Mutations in a nanobody designed against a DUF3889 protein

The target was a DUF3889 domain-containing protein from Bacillota. Its site for the binder, a nanobody, consisted of two stretches of strand and their adjoining loops.

Target sequence: MLHMFNDVITFPPMKQGRTLVKTYNTYPNAIKQVSASLAGIDYGFSEEQGMFFRSETEVSSTVLTPYQFQISVTFGFRSRQFDKPTDAHIKYNVIAEFR

Starting nanobody: EVQLVESGGGLVQAGGSLRLFCAASGFTLSNAWVAWLRQAPGKRREWVALIVRDGKTDYADSVKDRFTISRDNAKNTVSLQMNSLKPEDTAIYFCARLQDGDDVLWGQGTQVTVSS

Structure prediction before any mutation:
């Protein structure tokens, strides 16, 4: 049985990259596998971040127990100077297969 | 303030028994989802046992019928009774509180060593 949905992790204003996680409970449905993929990014920068700006976003999943999994989102930037004006919203799609 | 502390680990001979405890401070375990996981050297952390909010339990196949998870609301603890221990049960054992939407609250772990 497949279950598909979207969710979001919001990063507060920050100058350095970090990883945030969200945990999901599926009981009584036992997890066979879970995959997650990036679905959308909403953030803003000033132009003073440079012309060769680099942004890194990674979404991954980990099954902790037969009934719980985590989605991990890593979001950050590579720049000598960095000014982050607002929250960043990282949307992802989840596909969970149950036994 | 909020933490889980494991205890009861130690050295035991194969075939022996050991009882682990997971004590909560700063919050109540009575309606929590609590799991035991373990990590052997060089291996990934693996799930061992789970007790859900209504008291139902589930176990990894490798420990089924040998291990028993239980909750003591009066003591605010969850325990793991481990019988018929084997050398492959040697690992650091962690308890974890699981809640929707939040990161997992982990204990620091307790070492279990089973000698042959």
């Amino acid at each position: 049985m497949l279950h598909m949905f979207n969710d979001v992790i919001t990063f507060p204003p920050m100058k350095q990259g970090r990883t945030l996680v969200k945990t999901y409970n599926t009981y009584p449905n036992a997890i066979k596998q879970v995959s997650a993929s990036l679905a959308g990014i909403d953030y803003g920068f000033s132009e003073e971040q440079g012309m060769f700006f680099r942004s890194e976003t990674e979404v991954s999943s980990t099954v902790l127990t037969p009934y719980q999994f985590q989605i991990s989102v890593t979001f950050g930037f590579r720049s000598r100077q960095f000014d982050k004006p607002t929250d960043a919203h990282i949307k992802y799609n989840v596909i969970a297969e149950f036994r | 303030e909020v933490q889980l502390v494991e205890s009861g680990g130690g050295l035991v001979q194969a075939g022996g028994s050991l009882r682990l405890f997971c004590a909560a401070s700063g919050f109540t375990l009575s309606n929590a989802w609590v799991a035991w996981l373990r990590q052997a050297p060089g291996k990934r952390r693996e799930w061992v046992a789970l007790i859900v909010r209504d008291g139902k339990t589930d176990y990894a196949d490798s420990v089924k019928d040998r291990f028993t998870i239980s909750r003591d609301n009066a003591k605010n603890t969850v325990s793991l009774q481990m019988n018929s221990l084997k050398p492959e049960d040697t690992a650091i054992y962690f308890c974890a509180r699981l809640q929707d939407g939040d990161d997992v609250l982990w204990g620091q772990g307790t070492q279990v060593t089973v000698s042959s």

Residues are numbered sequentially along each chain, not by an antibody scheme. One stretch of the site ran from Val21 to Tyr27 and met the nanobody's CDR3 loop, along with Trp33 of CDR1 and Val52 of CDR2. The other ran from Leu64 to Gln70 and met the nanobody's Trp47, Leu50, Asp58 and Leu98.

All structures and outcomes described here came from computation, and none was measured in the laboratory. Each candidate was made from, and compared with, the best design so far, called the template.

1. Glutamine in place of Asp100 and proline in place of Asp103, both in CDR3, increased predicted affinity. Gln100 kept the hydrogen bond to the backbone of target Asn25, but rested against Tyr24 instead of Asn25. Pro103 touched target Val21, as the aspartate had, and the nanobody's Asp102 gained a backbone-to-backbone hydrogen bond with target Thr23. Longer reach and a stiffer loop may have improved the pairing with the target strand. Both mutations entered the template.

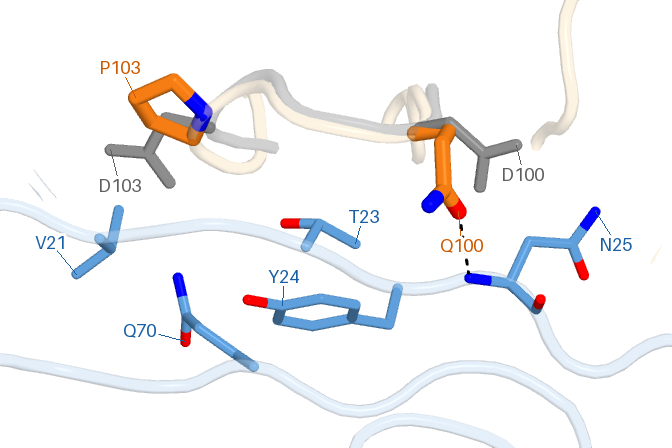
Glutamine in place of Asp100 and proline in place of Asp103, with old side chains gray, new ones orange, and target Val21, Thr23, Tyr24, Asn25 and Gln70 blue. These views use one predicted model apiece and draw its polar contacts as dashes; the discussion ignores those that don't recur across predictions.

2. With valine in place of Ala35 in CDR1 and tryptophan in place of Asp58 in CDR2, predicted affinity decreased sharply. Ala35 had only grazed target Thr65, while Asp58 had hydrogen-bonded to target Tyr67. The candidate could not be placed reliably on the target, so crowding at position 35 and loss of the carboxylate's bond remained conjectures.

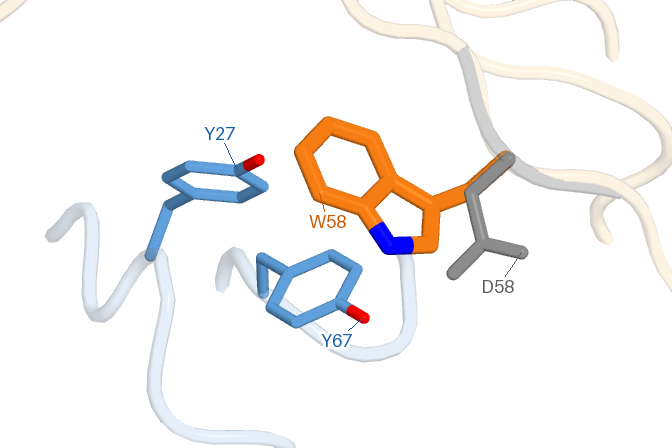
Tryptophan in place of Asp58, overlaid on the template's pose beside target Tyr27 and Tyr67.

3. Serine in place of Leu50 and tryptophan in place of Val52, both in CDR2, were expected to reduce affinity greatly. The original aliphatic side chains had lain against target Tyr67 and Tyr27, respectively. No dependable complex emerged. Serine may have offered too little nonpolar surface to an aromatic ring, or tryptophan too much bulk.

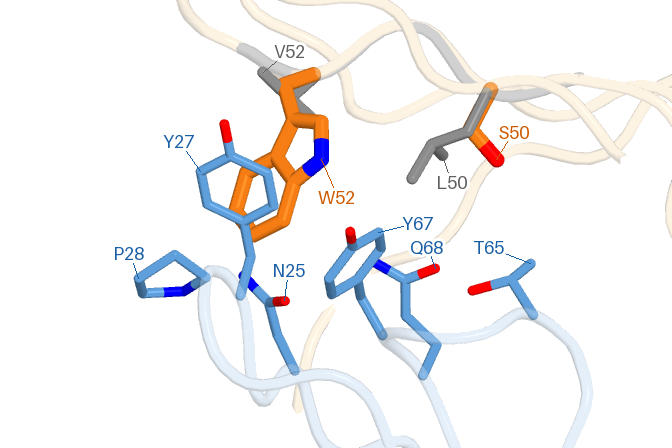
Serine in place of Leu50 and tryptophan in place of Val52, superimposed on the template's pose near target Tyr27, Thr65 and Tyr67.

4. A candidate with arginine in place of Ala35 and methionine in place of Leu50 was predicted to bind far more weakly. Its position on the target was uncertain. Methionine could in principle preserve leucine's contact with target Tyr67, whereas a long, charged arginine might fit poorly near target Thr65, but the two effects were not separated.

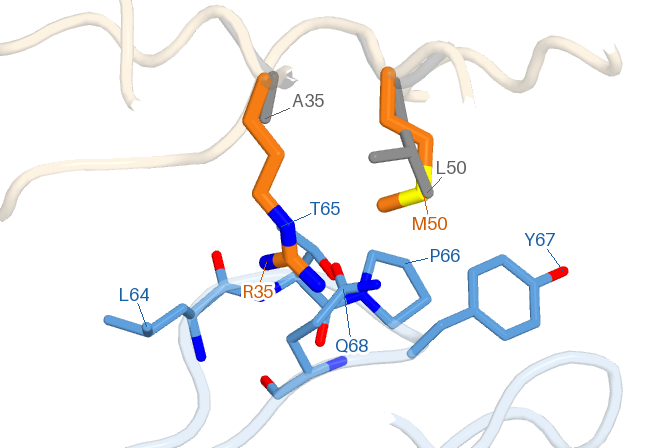
Arginine in place of Ala35 and methionine in place of Leu50, set on the template's pose beside target Leu64 through Gln68.

5. Methionine in place of Leu50, now with asparagine in place of Gly101 in CDR3, greatly decreased predicted affinity. Met50 still met target Tyr67, and Asn101 kept the backbone bond to target Thr23 while adding contact with Lys22. Its neighbours suffered, however: Gln100 lost contact with target Tyr24, and Asp102 lost its backbone-to-backbone bond with target Thr23. Glycine allows conformations that strain other residues, so its removal may have distorted the loop, although methionine could also have contributed.

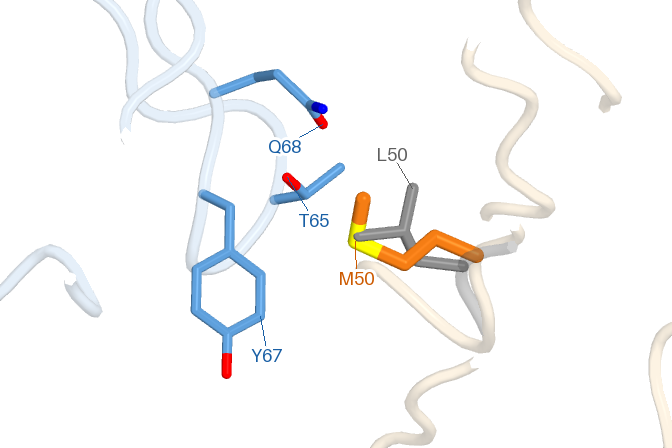
Methionine in place of Leu50, with target Thr65, Tyr67 and Gln68.

6. Arginine in place of both Leu50 and Gly101 was expected to reduce affinity severely. One mutation put a charge where leucine had covered target Tyr67, and the other put a long side chain where glycine had paired with target Thr23. Either could have been disruptive, and there was no trustworthy structure to distinguish them.

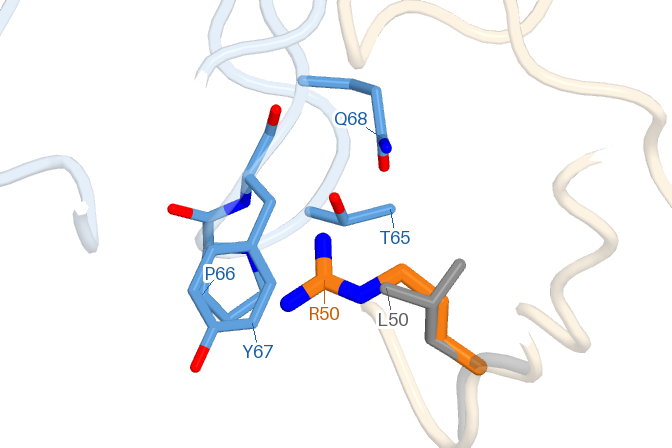
Arginine in place of Leu50, overlaid on the template's pose near target Thr65 through Gln68.

7. With tyrosine in place of Leu98 and glutamine in place of Asp102, both in CDR3, the nanobody was predicted to bind much more weakly. Leu98 had leaned on target Gln68, and Asp102 had bonded to target Thr23. No reliable binding arrangement was found. Because position 102 worked through its backbone, the larger ring at 98 was the likelier cause, though it was never tested alone.

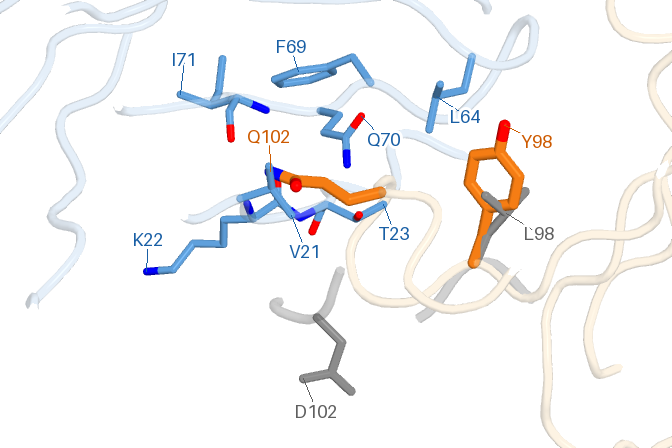
Tyrosine in place of Leu98 and glutamine in place of Asp102, laid on the template's pose near target Lys22, Thr23, Leu64 and Gln70.

8. Proline in place of Arg53 in CDR2 was expected to enhance affinity. Neither residue made a lasting contact with the target, so the contacts did not explain the gain. Proline restricts the backbone and may have steadied the loop carrying the nanobody's Val52. This candidate became the template.

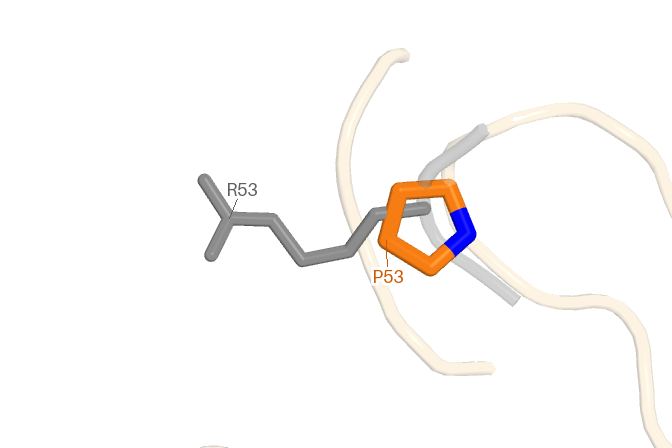
Proline in place of Arg53, with no target residue near enough to be drawn.

9. Asparagine in place of Lys56 in CDR2 left predicted affinity essentially unchanged. Both side chains merely brushed target Tyr27, which suggested that length and positive charge mattered little at this margin of the interface. The template kept its lysine.

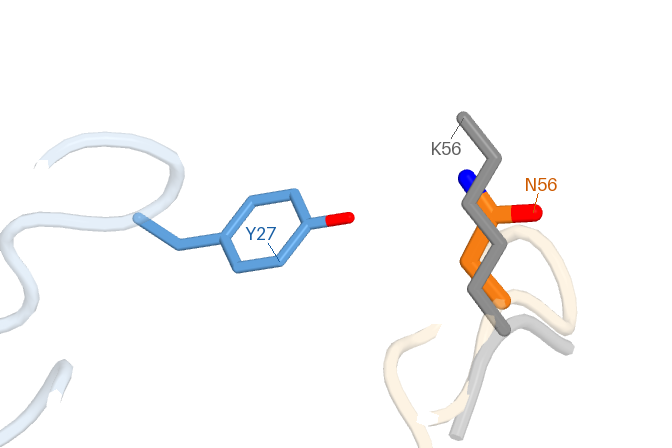
Asparagine in place of Lys56, beside target Tyr27.

10. A candidate carrying phenylalanine in place of Trp33 and glutamate in place of Gln100 was predicted to bind about as tightly as the template. The smaller ring still covered target Asn25 and Tyr27. Glutamate, which matches glutamine in length, preserved both the contact with target Tyr24 and the bond to the Asn25 backbone. Similar shapes apparently sufficed, but neither mutation was carried forward.

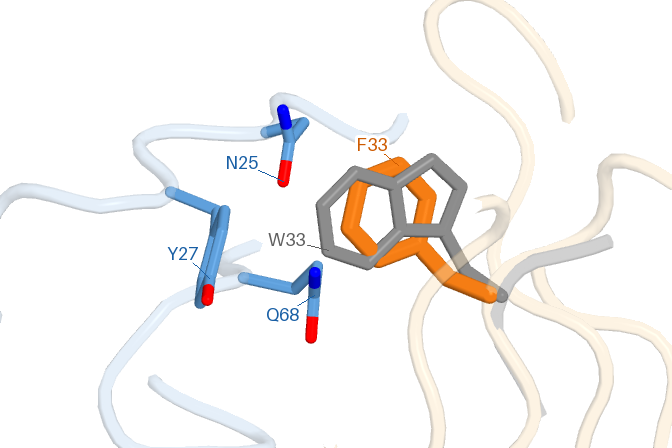
Phenylalanine in place of Trp33, with target Asn25, Tyr27 and Gln68.

11. Aspartate in place of Gln100, a return to the starting residue, sharply decreased predicted affinity. Glutamine had reached both target Tyr24 and the backbone of Asn25, whereas this candidate had no well-defined placement. Since glutamate had been tolerated, the shorter chain seemed more responsible than the charge. Yet Asp100 had made the same hydrogen bond in the starting design, so its effect may have depended on the prolines since added at 53 and 103.

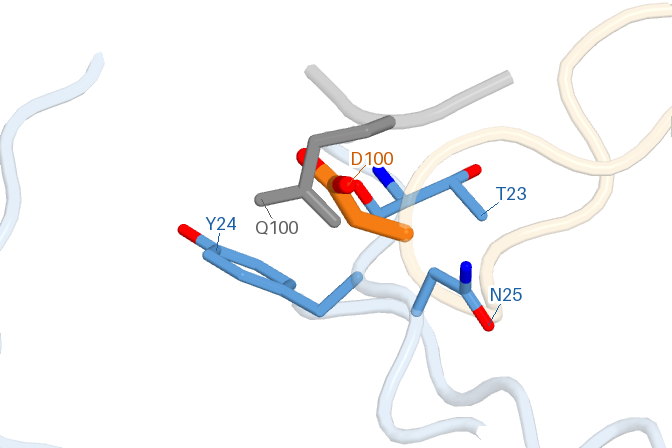
Aspartate in place of Gln100, superimposed on the template's pose beside target Thr23, Tyr24 and Asn25.

12. Asparagine in place of Ala35 and valine in place of Pro103 were expected to reduce affinity greatly. Asn35 and the backbone of Leu98 each gained a hydrogen bond to target Gln68, but Val103 did not maintain proline's contact with target Val21. Gln100 also let go of target Tyr24 and Asn25, and Asp102 lost its backbone-to-backbone bond with target Thr23. The new bonds apparently could not compensate for loosening CDR3 from the strand.

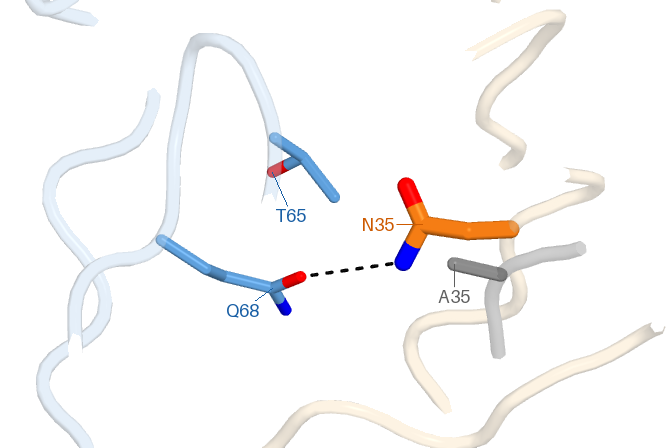
Asparagine in place of Ala35, with target Thr65 and Gln68.

13. With phenylalanine in place of Gln100, predicted affinity decreased. The ring spread across target Thr23, Tyr24, Asn25 and Gln68, but could not hydrogen-bond to the Asn25 backbone. In this largely polar patch, broader contact seemed to be worth less than a well-placed polar group.

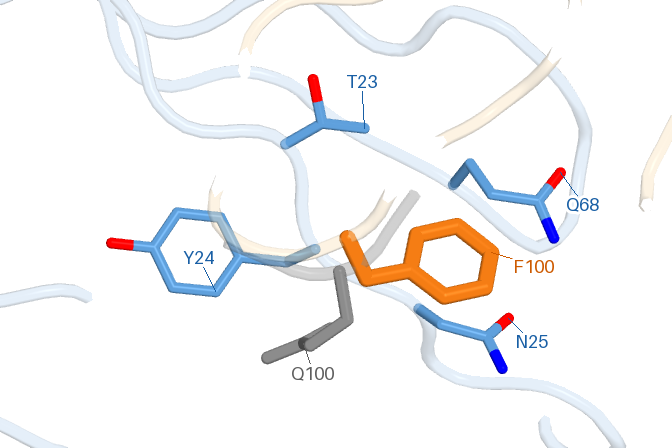
Phenylalanine in place of Gln100, among target Thr23, Tyr24, Asn25 and Gln68.

14. Leucine in place of Ala35 and arginine in place of Gly101 gave a candidate predicted to bind far more weakly. Two very small residues, one near target Thr65 and one paired with target Thr23, had become large, and no credible complex resulted. Every enlargement at either position had accompanied a large loss, consistent with limited room or backbone strain, although each came with a second mutation.

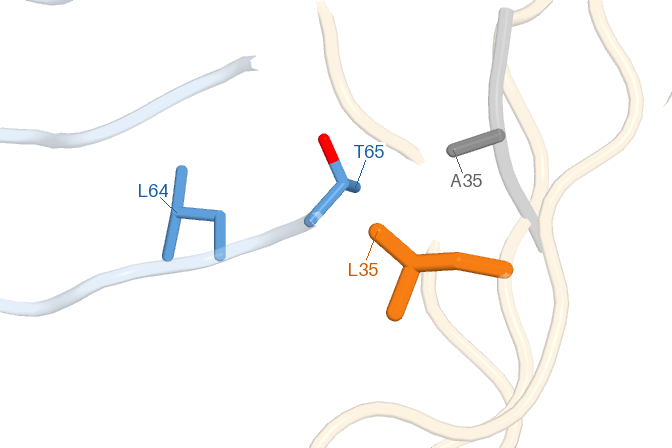
Leucine in place of Ala35, set on the template's pose near target Leu64 and Thr65.

15. With tyrosine in place of Trp33 in CDR1 and proline in place of Val104 in CDR3, the nanobody was predicted to bind more tightly. Tyr33 stayed against target Asn25 and added a hydrogen bond to it, while giving up Tyr27. Val104 had touched target Thr23 and bonded to it through the backbone. Pro104 instead settled against target Val21, Leu64 and Gln70, and Pro103 left Val21. The new hydrogen bond, the proline's fit to this partly nonpolar patch, or both may have helped. The pair joined the template.

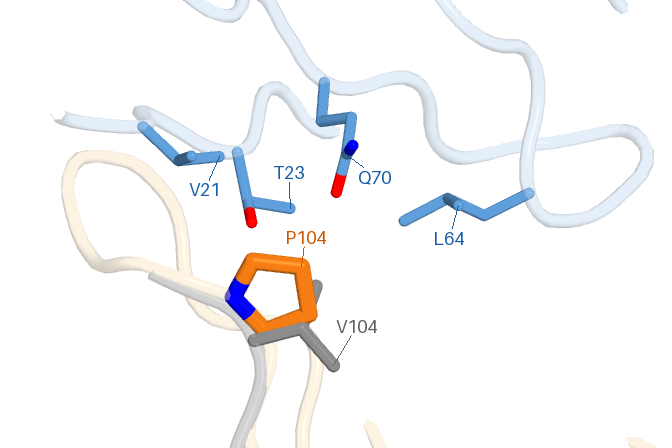
Proline in place of Val104, with target Val21, Thr23, Leu64 and Gln70.

16. Isoleucine in place of Val52 made no appreciable difference to predicted affinity. Both branched, nonpolar side chains lay against target Tyr27, and the extra carbon found no new partner. Valine was retained.

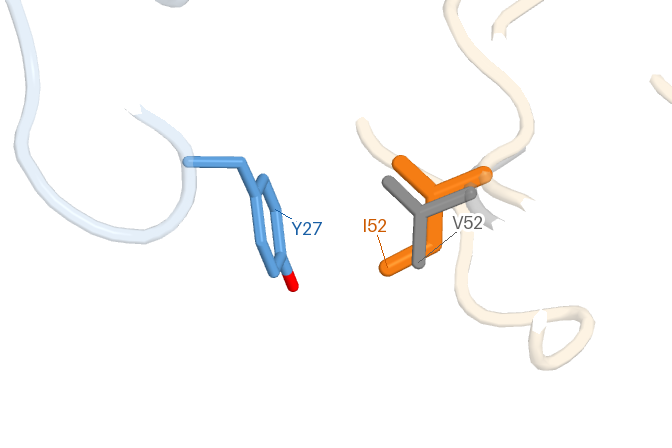
Isoleucine in place of Val52, beside target Tyr27.

17. Aspartate in place of Leu50 in CDR2 and arginine in place of Gln99 in CDR3 caused a steep decrease in predicted affinity. Gln99 had scarcely reached target Thr23, whereas Leu50 had supplied a nonpolar surface for target Tyr67. The complex could not be modelled with confidence. Burying a carboxylate against that ring would probably be costly, though an effect of arginine on CDR3 could not be excluded.

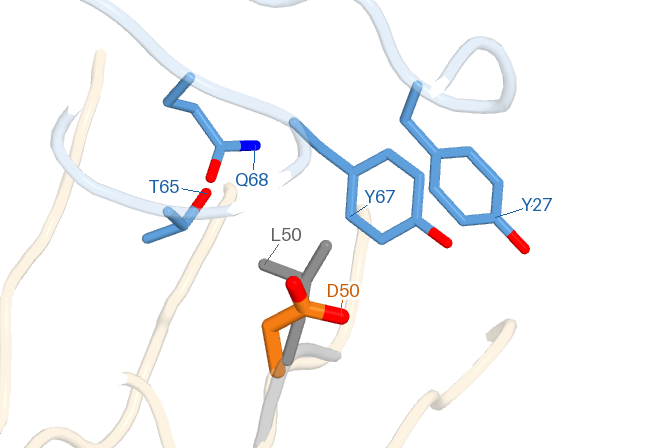
Aspartate in place of Leu50, overlaid on the template's pose near target Tyr27, Thr65, Tyr67 and Gln68.

18. With phenylalanine in place of Tyr33 and tyrosine in place of Asp102, predicted affinity stayed about level. Phe33 lost the hydrogen bond to target Asn25 but touched both Asn25 and Tyr27, perhaps an even exchange. Tyr102 preserved the backbone bonds to target Thr23, suggesting that its side chain mattered little, while Pro104 lost contact with target Gln70. Neither mutation was adopted.

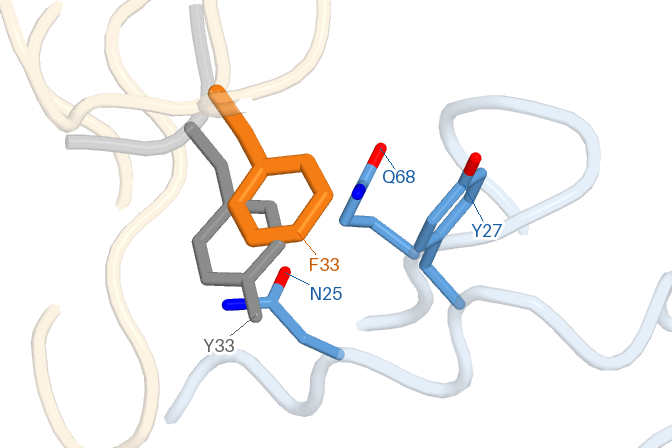
Phenylalanine in place of Tyr33, with target Asn25, Tyr27 and Gln68.

The best design was candidate 15, which was predicted to bind far more tightly than the starting nanobody and had a confidently modelled interface. It differed from the start by Tyr33, Pro53, Gln100, Pro103 and Pro104.

Final sequence: EVQLVESGGGLVQAGGSLRLFCAASGFTLSNAYVAWLRQAPGKRREWVALIVPDGKTDYADSVKDRFTISRDNAKNTVSLQMNSLKPEDTAIYFCARLQQGDPPLWGQGTQVTVSS

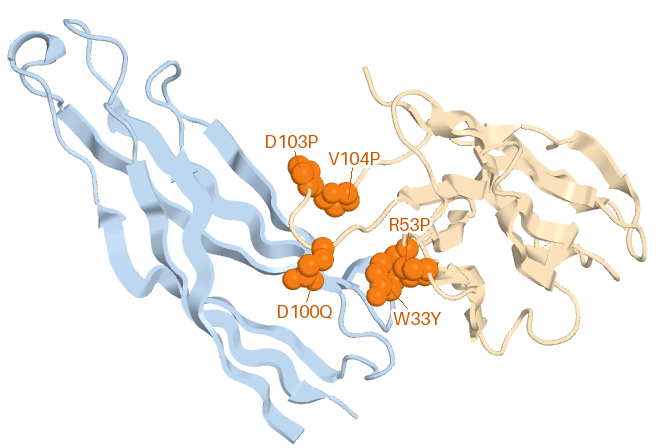
The whole final complex, with the target pale blue, the nanobody pale orange, and side chains that differ from the start as orange spheres.

Against this target, the predictions favored a CDR3 that paired its backbone with target Thr23 through positions 101 and 102. Glycine appeared best kept at 101, while 102 accepted aspartate or tyrosine. Position 100 did best with glutamine or glutamate, polar side chains able to touch target Tyr24 while bonding to the Asn25 backbone. Proline at 53 helped without a steady contact. Prolines at 103 and 104 each arrived in a favorable pair of mutations, with Pro104 covering target Val21, Leu64 and Gln70.

Elsewhere, the predictions favored an aromatic ring at 33 against target Asn25, valine or isoleucine at 52 against target Tyr27, and leucine at 50 against target Tyr67. Asp58 also bonded to that tyrosine, framework Trp47 covered target Thr65 and Pro66, and Leu98 met target Gln68. The clearest choices to avoid were aspartate and phenylalanine at 100. Paired mutations also argued, less directly, against enlarging Ala35 or Gly101, replacing Leu50, or putting large aromatic rings at 52, 58 or 98. Added contacts did not raise predicted affinity when they came at the cost of the hydrogen bonds from positions 100 to 102.